# A minibinder against a Zn-ribbon OB-fold protein

The starting design was a 75-residue minibinder that laid a five-stranded face against a Zn-ribbon domain-containing OB-fold protein from Allopusillimonas ginsengisoli. All structures and binding outcomes here were computer predictions rather than measurements.

Target sequence: MSDQQGMMPAAGAEATYFGFLRSGIWNIQQCQTCNRWIFYPREYCPHCQSPELRWRAPTGLGTVYSMSRVFARDGKGPLVLLVDLDEGVRIMGGAAEDNNEGLTIGARVSARLDNSGEESRILFVPMRGAQHEA

Starting binder sequence: QEEEEYEINNFLILLDGTFEYISEEEAEELLANAEEVEIIGRYISGDYRYILYALRIGGEEHELLQDRKLRRRRQ

Co-folded model of the target and the binder:
Amino acid sequence: MSDQQGMMPAAGAEATYFGFLRSGIWNIQQCQTCNRWIFYPREYCPHCQSPELRWRAPTGLGTVYSMSRVFARDGKGPLVLLVDLDEGVRIMGGAAEDNNEGLTIGARVSARLDNSGEESRILFVPMRGAQHEA
Amino acid sequence: QEEEEYEINNFLILLDGTFEYISEEEAEELLANAEEVEIIGRYISGDYRYILYALRIGGEEHELLQDRKLRRRRQ
């Protein structure tokens, strides 16, 4: 079978999302009918079925839901994070630093778009104010 | 124009905020039994691509992470 049933996102919306990332802009979708934020990219709101979705930059502020180092066969690998954004969507990304200092489940983090390599990605940094009040 | 070829490297399942490795056979069974499968995330680090799936099986939600490694080097 050439197609995967029930697994494929809308090709146009996904391409649009990554096109924004390549241009240096992190936009995700917000439904204009029910005002919920949406991720992964799609053509219809999963909450109310409206096609009226608009691309907007989220604040990028969130809370770490999951943190794991995923080892490759060479025994090394990056941290992989799941972060719940304040907007109500969950984002998979990485850590901006080489170590996990200040990162734990429940930590407050801020997103950073990384375009320094061939592929764009979202990295998270701990919010220093959440750990130490100045 | 070269085509990139990926090899599946690992399967992991989310348990209590941590991804735990499972065998390919276990992952295949989860996917075969899933009533719904949805991509809910992608992340790229170096040669690796990470795809996060939400699976619904018997009314329970499972999150399966698959990593893939770029295998082909350009000629």

The binder's second strand hydrogen-bonded through its backbone to target Ser66 and Ser68. Binder Tyr43, Tyr50, Leu52 and Leu65 gathered around target Met92, while binder Glu38, Arg42 and Glu63 formed salt bridges with target Arg42, Glu14 and Arg90, respectively. Each step altered the best binder so far, called the parent sequence.

## The second and fourth strands

The binder bearing alanine in place of Phe19 and asparagine in place of Ile51 was predicted to engage the target far less tightly than the parent sequence. Phe19 had packed against target Ser68 and Leu82, with a backbone hydrogen bond to Ser68, which alanine only grazed. Position 51 lost its faint contact with target Met92. Removing the ring was a plausible cause, but neither substitution was tested alone.

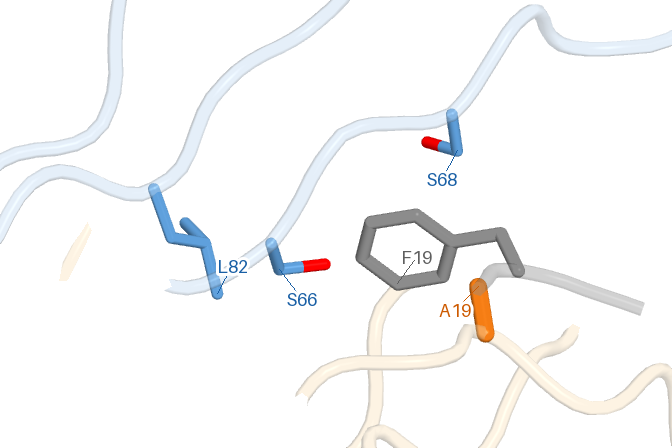
Alanine in place of Phe19 near target Ser66, Ser68 and Leu82, with the old side chain gray, the new one orange and the target blue. Each close-up shows one of several predicted models, with close polar atoms joined by dashes; the text follows the consensus of the predictions, so the two can differ.

The predicted interface with arginine in place of Leu12 and phenylalanine in place of Leu52 was much worse than that of the parent sequence. Arg12 lost a marginal contact with target Val70. Phe52 still met target Leu82 and Met92, but binder Phe19 shifted from Leu82 to target Val70 and Val80, so the larger ring may have crowded its neighbors.

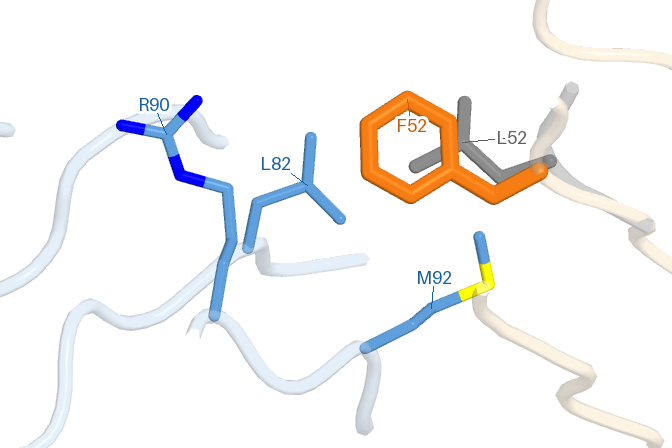
Phenylalanine in place of Leu52, with target Leu82, Arg90 and Met92.

Phenylalanine in place of Tyr50, together with arginine in place of Ala54, helped predicted binding. Position 54 had no stable target contact either way. Phe50 kept the tyrosine's partners, target Val70, Pro78, Val80 and Met92, a nonpolar patch that probably suited a ring without a hydroxyl. Both substitutions entered the parent sequence.

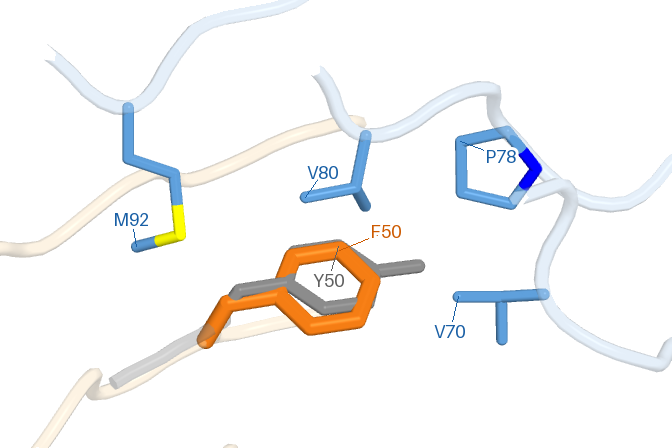
Phenylalanine in place of Tyr50, with target Val70, Pro78, Val80 and Met92.

## Around target Phe71 and Pro78

With arginine in place of Asn9, the binder was expected to hold the target less tightly than the parent sequence. Asn9 had made no lasting contact, and arginine reached the backbone of target Phe71. However, binder Gly17, Phe19 and Tyr21 lost hydrogen bonds to target Met67, Ser68 and Phe71, suggesting that the new bond came at the second strand's expense.

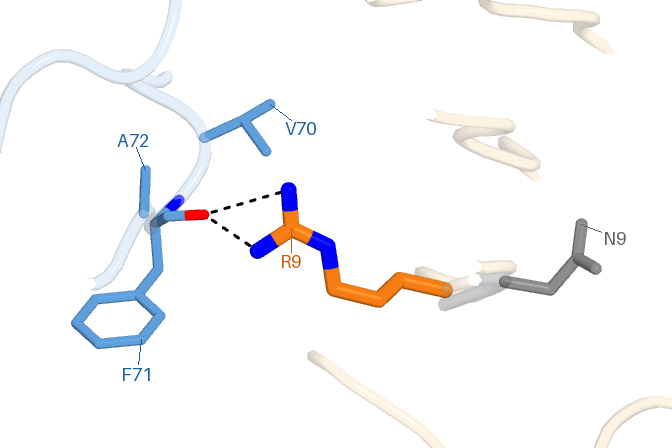
Arginine in place of Asn9 near target Val70, Phe71 and Ala72, with the old binder overlaid on the new pose.

The modelled interface for tryptophan in place of Tyr48 and leucine in place of Glu63 was likely better than that of the parent sequence. Tyr48 had touched target Val70 and Pro78 and hydrogen-bonded to the Phe71 backbone. The broader indole covered all three, plus target Ala72 and Gly77. Leu63 gave up the salt bridge to target Arg90, while binder Lys69 gained one with target Asp74. Wider packing may have helped, though the substitutions were not separated. Both were carried forward.

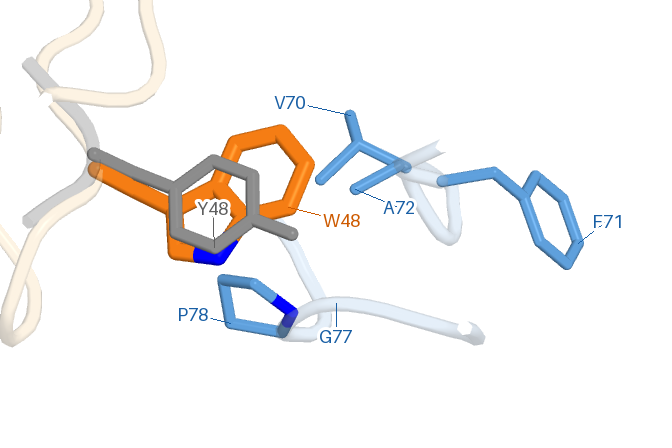
Tryptophan in place of Tyr48, with target Val70, Phe71, Ala72, Gly77 and Pro78.

Aspartate in place of Phe50 hurt predicted binding severely. Where the ring had filled the nonpolar patch, aspartate only brushed target Val80 and Met92, and binder Ser45 came away from target Pro78. A short, charged side chain probably left the patch unfilled while being costly to strip of water.

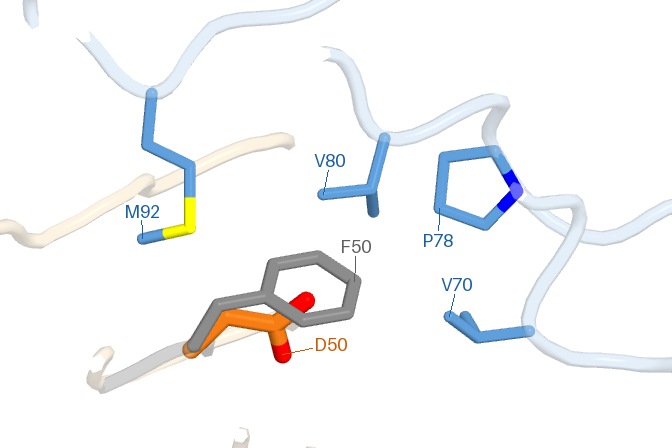
Aspartate in place of Phe50, with target Val70, Pro78, Val80 and Met92.

## The third strand

The binder carrying alanine in place of Gly41 was predicted to engage the target about as tightly as the parent sequence. Glycine had lain just within reach of target Tyr40 and Met92. The added methyl packed against Met92, but binder Lys69 lost its salt bridge. The methyl seemed to fit without net benefit and was not kept.

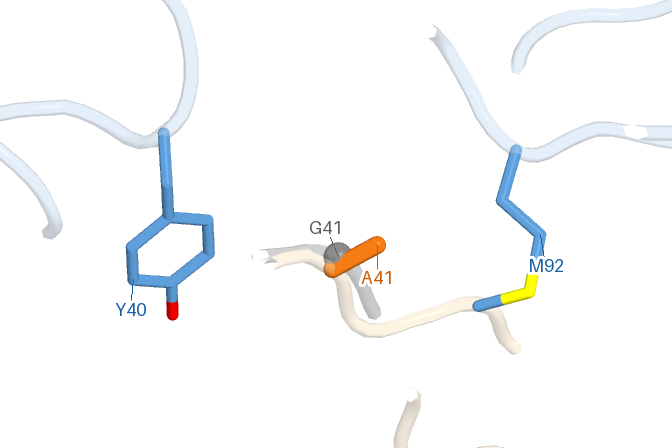
Alanine in place of Gly41, with target Tyr40 and Met92.

For aspartate in place of Ser45, the computed interface was likely equal to that of the parent sequence. Contact with target Pro78 remained, and the hydrogen bond to target Arg121 became a salt bridge. Binder Tyr43 lost its own bond to that arginine, perhaps cancelling any gain. Serine stayed.

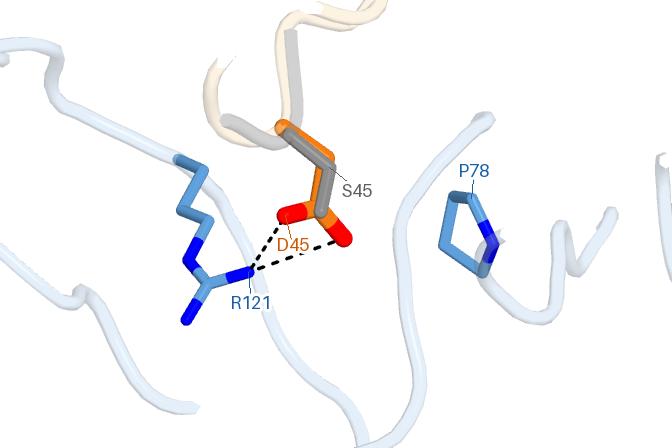
Aspartate in place of Ser45, with target Pro78 and Arg121.

Alanine in place of Leu12, combined with serine in place of Ile44, neither helped nor hurt predicted binding. Ala12 no longer reached target Val70, Ser44 still lay against target Glu119, and binder Arg49 gained a salt bridge to that glutamate. Neither large nonpolar side chain appeared essential, but the pair was not adopted.

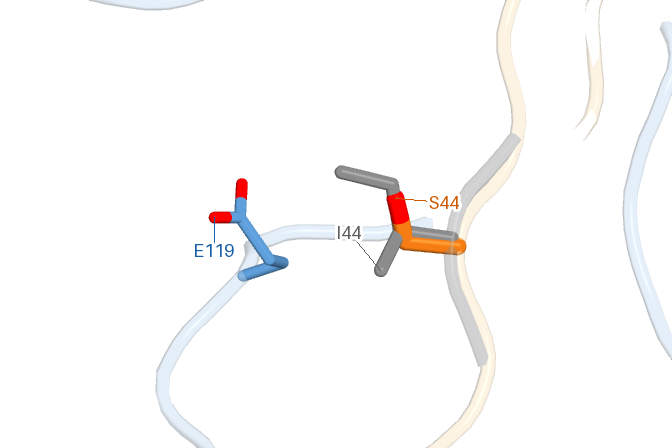
Serine in place of Ile44, with target Glu119.

With threonine in place of Ser45 and isoleucine in place of Leu65, the binder was expected to bind about as tightly as the parent sequence. Threonine preserved the hydroxyl and its contacts with target Pro78 and Arg121. Ile65 packed against target Met92, which leucine had only skimmed in this parent, while binder Gly17 lost its bond to target Ser66. The parent sequence was retained.

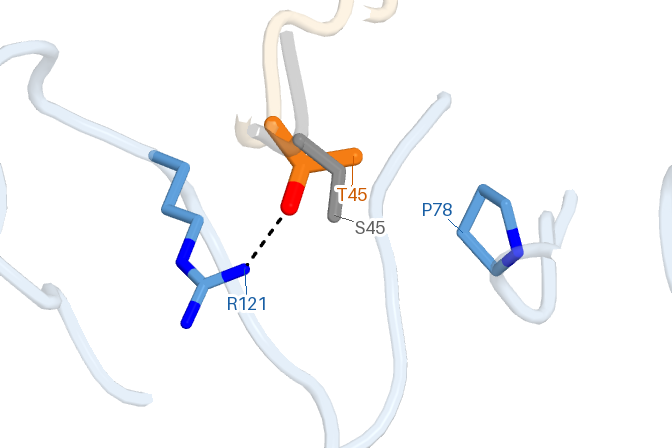
Threonine in place of Ser45, with target Pro78 and Arg121.

## The first strand, its loop and the fifth strand

The predicted interface for proline in place of Leu15 was likely better than that of the parent sequence. Leucine had made no consistent target contact from this loop, whereas the proline backbone hydrogen-bonded to target Tyr65. Binder Glu7 also settled against target Ala72 and Arg73, although binder Gly17 and Phe19 lost bonds to target Met67 and Ser68. Proline restricts backbone rotation and may have held the loop in a favorable shape. It joined the parent sequence.

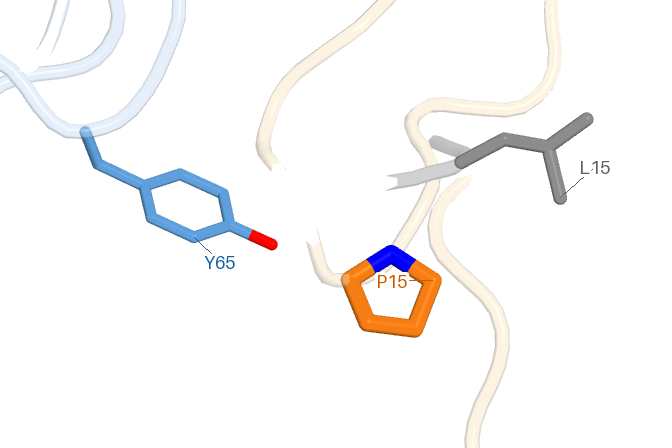
Proline in place of Leu15 near target Tyr65, with the old binder overlaid on the new pose.

Lysine in place of Asn9, paired with leucine in place of Arg72, hurt predicted binding. Position 72 stayed clear of the target. Like arginine earlier, Lys9 bonded to the backbone of target Phe71 while other contacts fell away, here those of binder Glu7 with target Ala72 and Arg73. A long, positive side chain at position 9 seemed to displace more than it added.

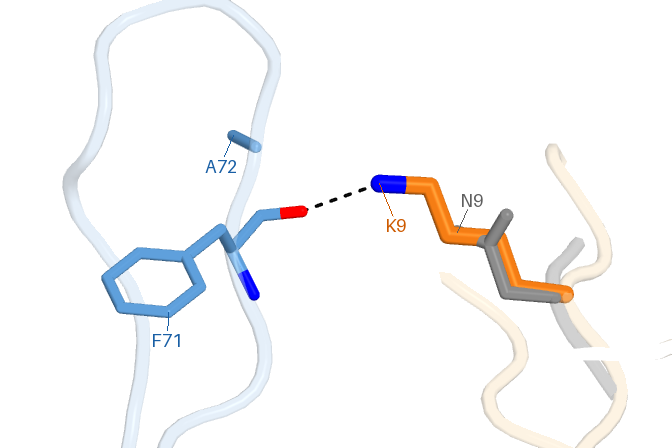
Lysine in place of Asn9, with target Phe71 and Ala72.

The binder bearing only isoleucine in place of Leu65 was predicted to engage the target less tightly than the parent sequence. Leucine now packed against target Met92, isoleucine scarcely reached it, and binder Glu7 again lost its contacts. Since the same substitution had been tolerated alongside Thr45 before Pro15 was present, its effect probably depended on the surrounding sequence.

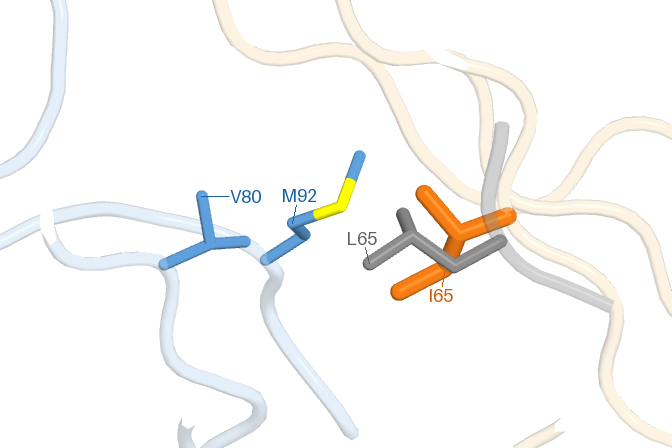
Isoleucine in place of Leu65, with target Val80 and Met92.

## Around target Tyr40 and Arg42

With tryptophan in place of Glu38 and isoleucine in place of Gly41, the modelled interface was far worse than that of the parent sequence. Trp38 forfeited the salt bridge to target Arg42. Ile41 packed against target Met92, as alanine had, but binder Ser45 and Lys69 lost packing against target Pro78 and Ala72. Added bulk at either position may have pushed the surfaces apart.

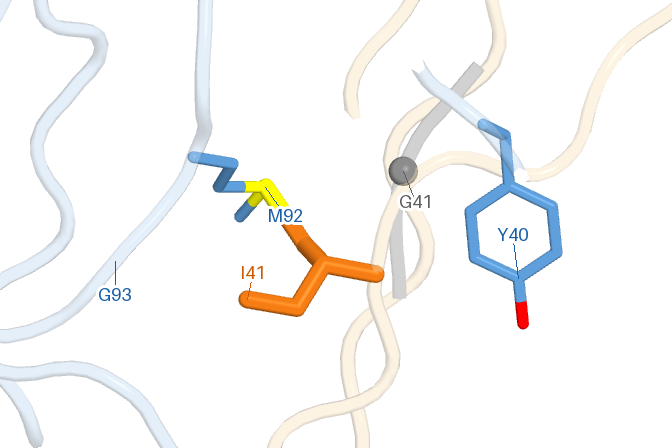
Isoleucine in place of Gly41, with target Tyr40, Met92 and Gly93.

Valine in place of Ile39, together with glutamate in place of Lys69, weakened predicted binding. Valine packed more closely against target Tyr40 than isoleucine had. Lys69 had rested on target Ala72 and paired with target Asp74, whereas glutamate lost that salt bridge and most of the packing. Charge repulsion was a plausible, though unisolated, cause.

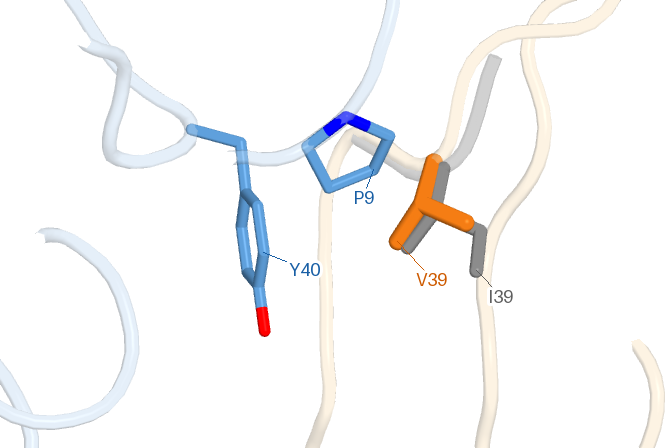
Valine in place of Ile39, with target Pro9 and Tyr40.

## The nonpolar patch and the rim

The binder with histidine in place of Phe50 was expected to hold the target less tightly than the parent sequence. The smaller, more polar ring kept target Val80 and Met92 but lost Val70 and Pro78, and binder Trp48 withdrew from target Phe71 and Gly77. Histidine apparently filled the patch only partly.

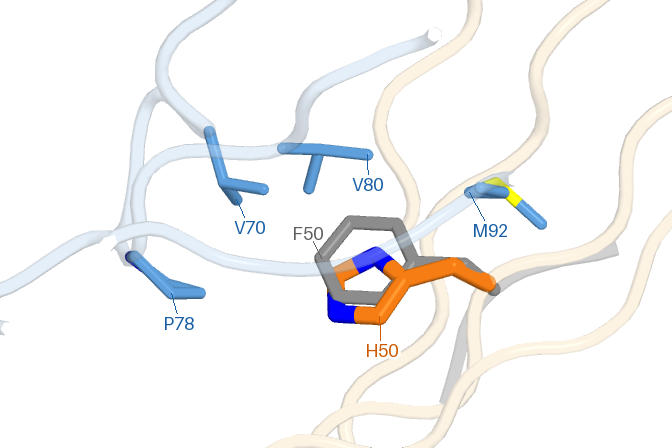
Histidine in place of Phe50, with target Val70, Pro78, Val80 and Met92.

The computed interface for tyrosine in place of Phe50 was much worse than that of the parent sequence. The ring kept the same target partners, though binder Trp48 lost target Val70. These contacts did not explain so large a drop, but burying a hydroxyl among nonpolar groups might. This reversal supported phenylalanine as a contributor to the earlier gain made alongside Arg54.

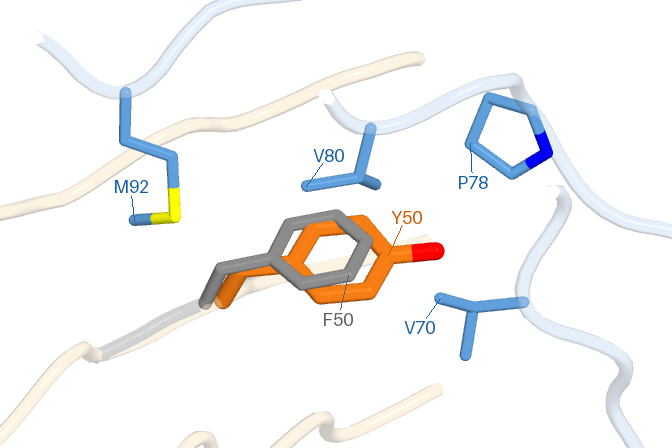
Tyrosine in place of Phe50, with target Val70, Pro78, Val80 and Met92.

Methionine in place of Leu14, with glutamine in place of Glu38, left predicted binding about the same. Position 14 bonded to target Tyr65 through its backbone, which methionine preserved. Gln38 lost the salt bridge to target Arg42, suggesting that losing this bridge did not by itself explain the Trp38 and Ile41 result. Neither substitution was kept.

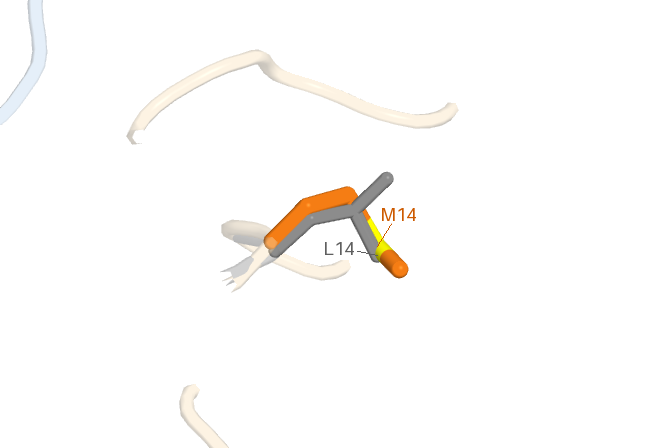
Methionine in place of Leu14, with no target residue close enough to be drawn.

## The resulting complex

The best design carried Pro15, Trp48, Phe50, Arg54 and Leu63. Its interface was confidently modelled, and it was predicted to bind far better than the starting design.

Final binder sequence: QEEEEYEINNFLILPDGTFEYISEEEAEELLANAEEVEIIGRYISGDWRFILYRLRIGGEEHLLLQDRKLRRRRQ

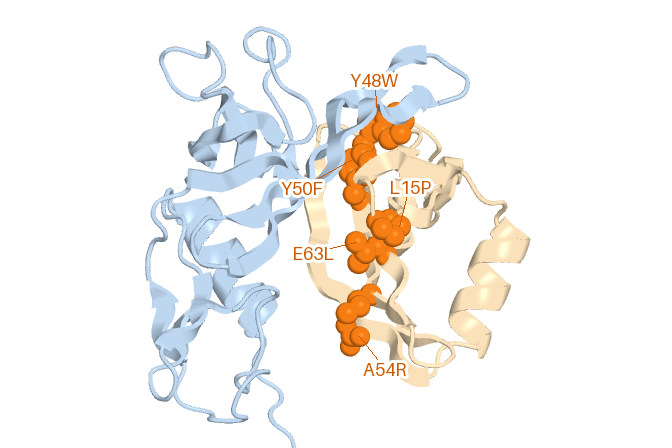
The final complex, with the target pale blue, the binder pale orange and side chains that differ from the start as orange spheres.

## What the predictions favor

The predictions most clearly favored a nonpolar ring at binder position 50, against target Val70, Pro78, Val80 and Met92, where phenylalanine outperformed tyrosine, histidine and aspartate. The best design flanked it with a broad tryptophan at 48 and leucines at 52 and 65, and kept aromatics at 19 and 43, the latter spanning target Met92 to Gly94 and Arg121. Proline was favored at 15, where the binder's backbone met target Tyr65.

At the polar rim, small hydrogen-bonding side chains were interchangeable at binder position 45, and the salt bridges to target Arg42 and Arg90 appeared dispensable. The predictions argued against polar groups at binder position 50 and long, positive side chains at 9. More tentatively, since these came in paired substitutions, they disfavored losing the ring at 19, adding much bulk at 38, 41 or 52, and placing a negative charge at 69 opposite target Asp74.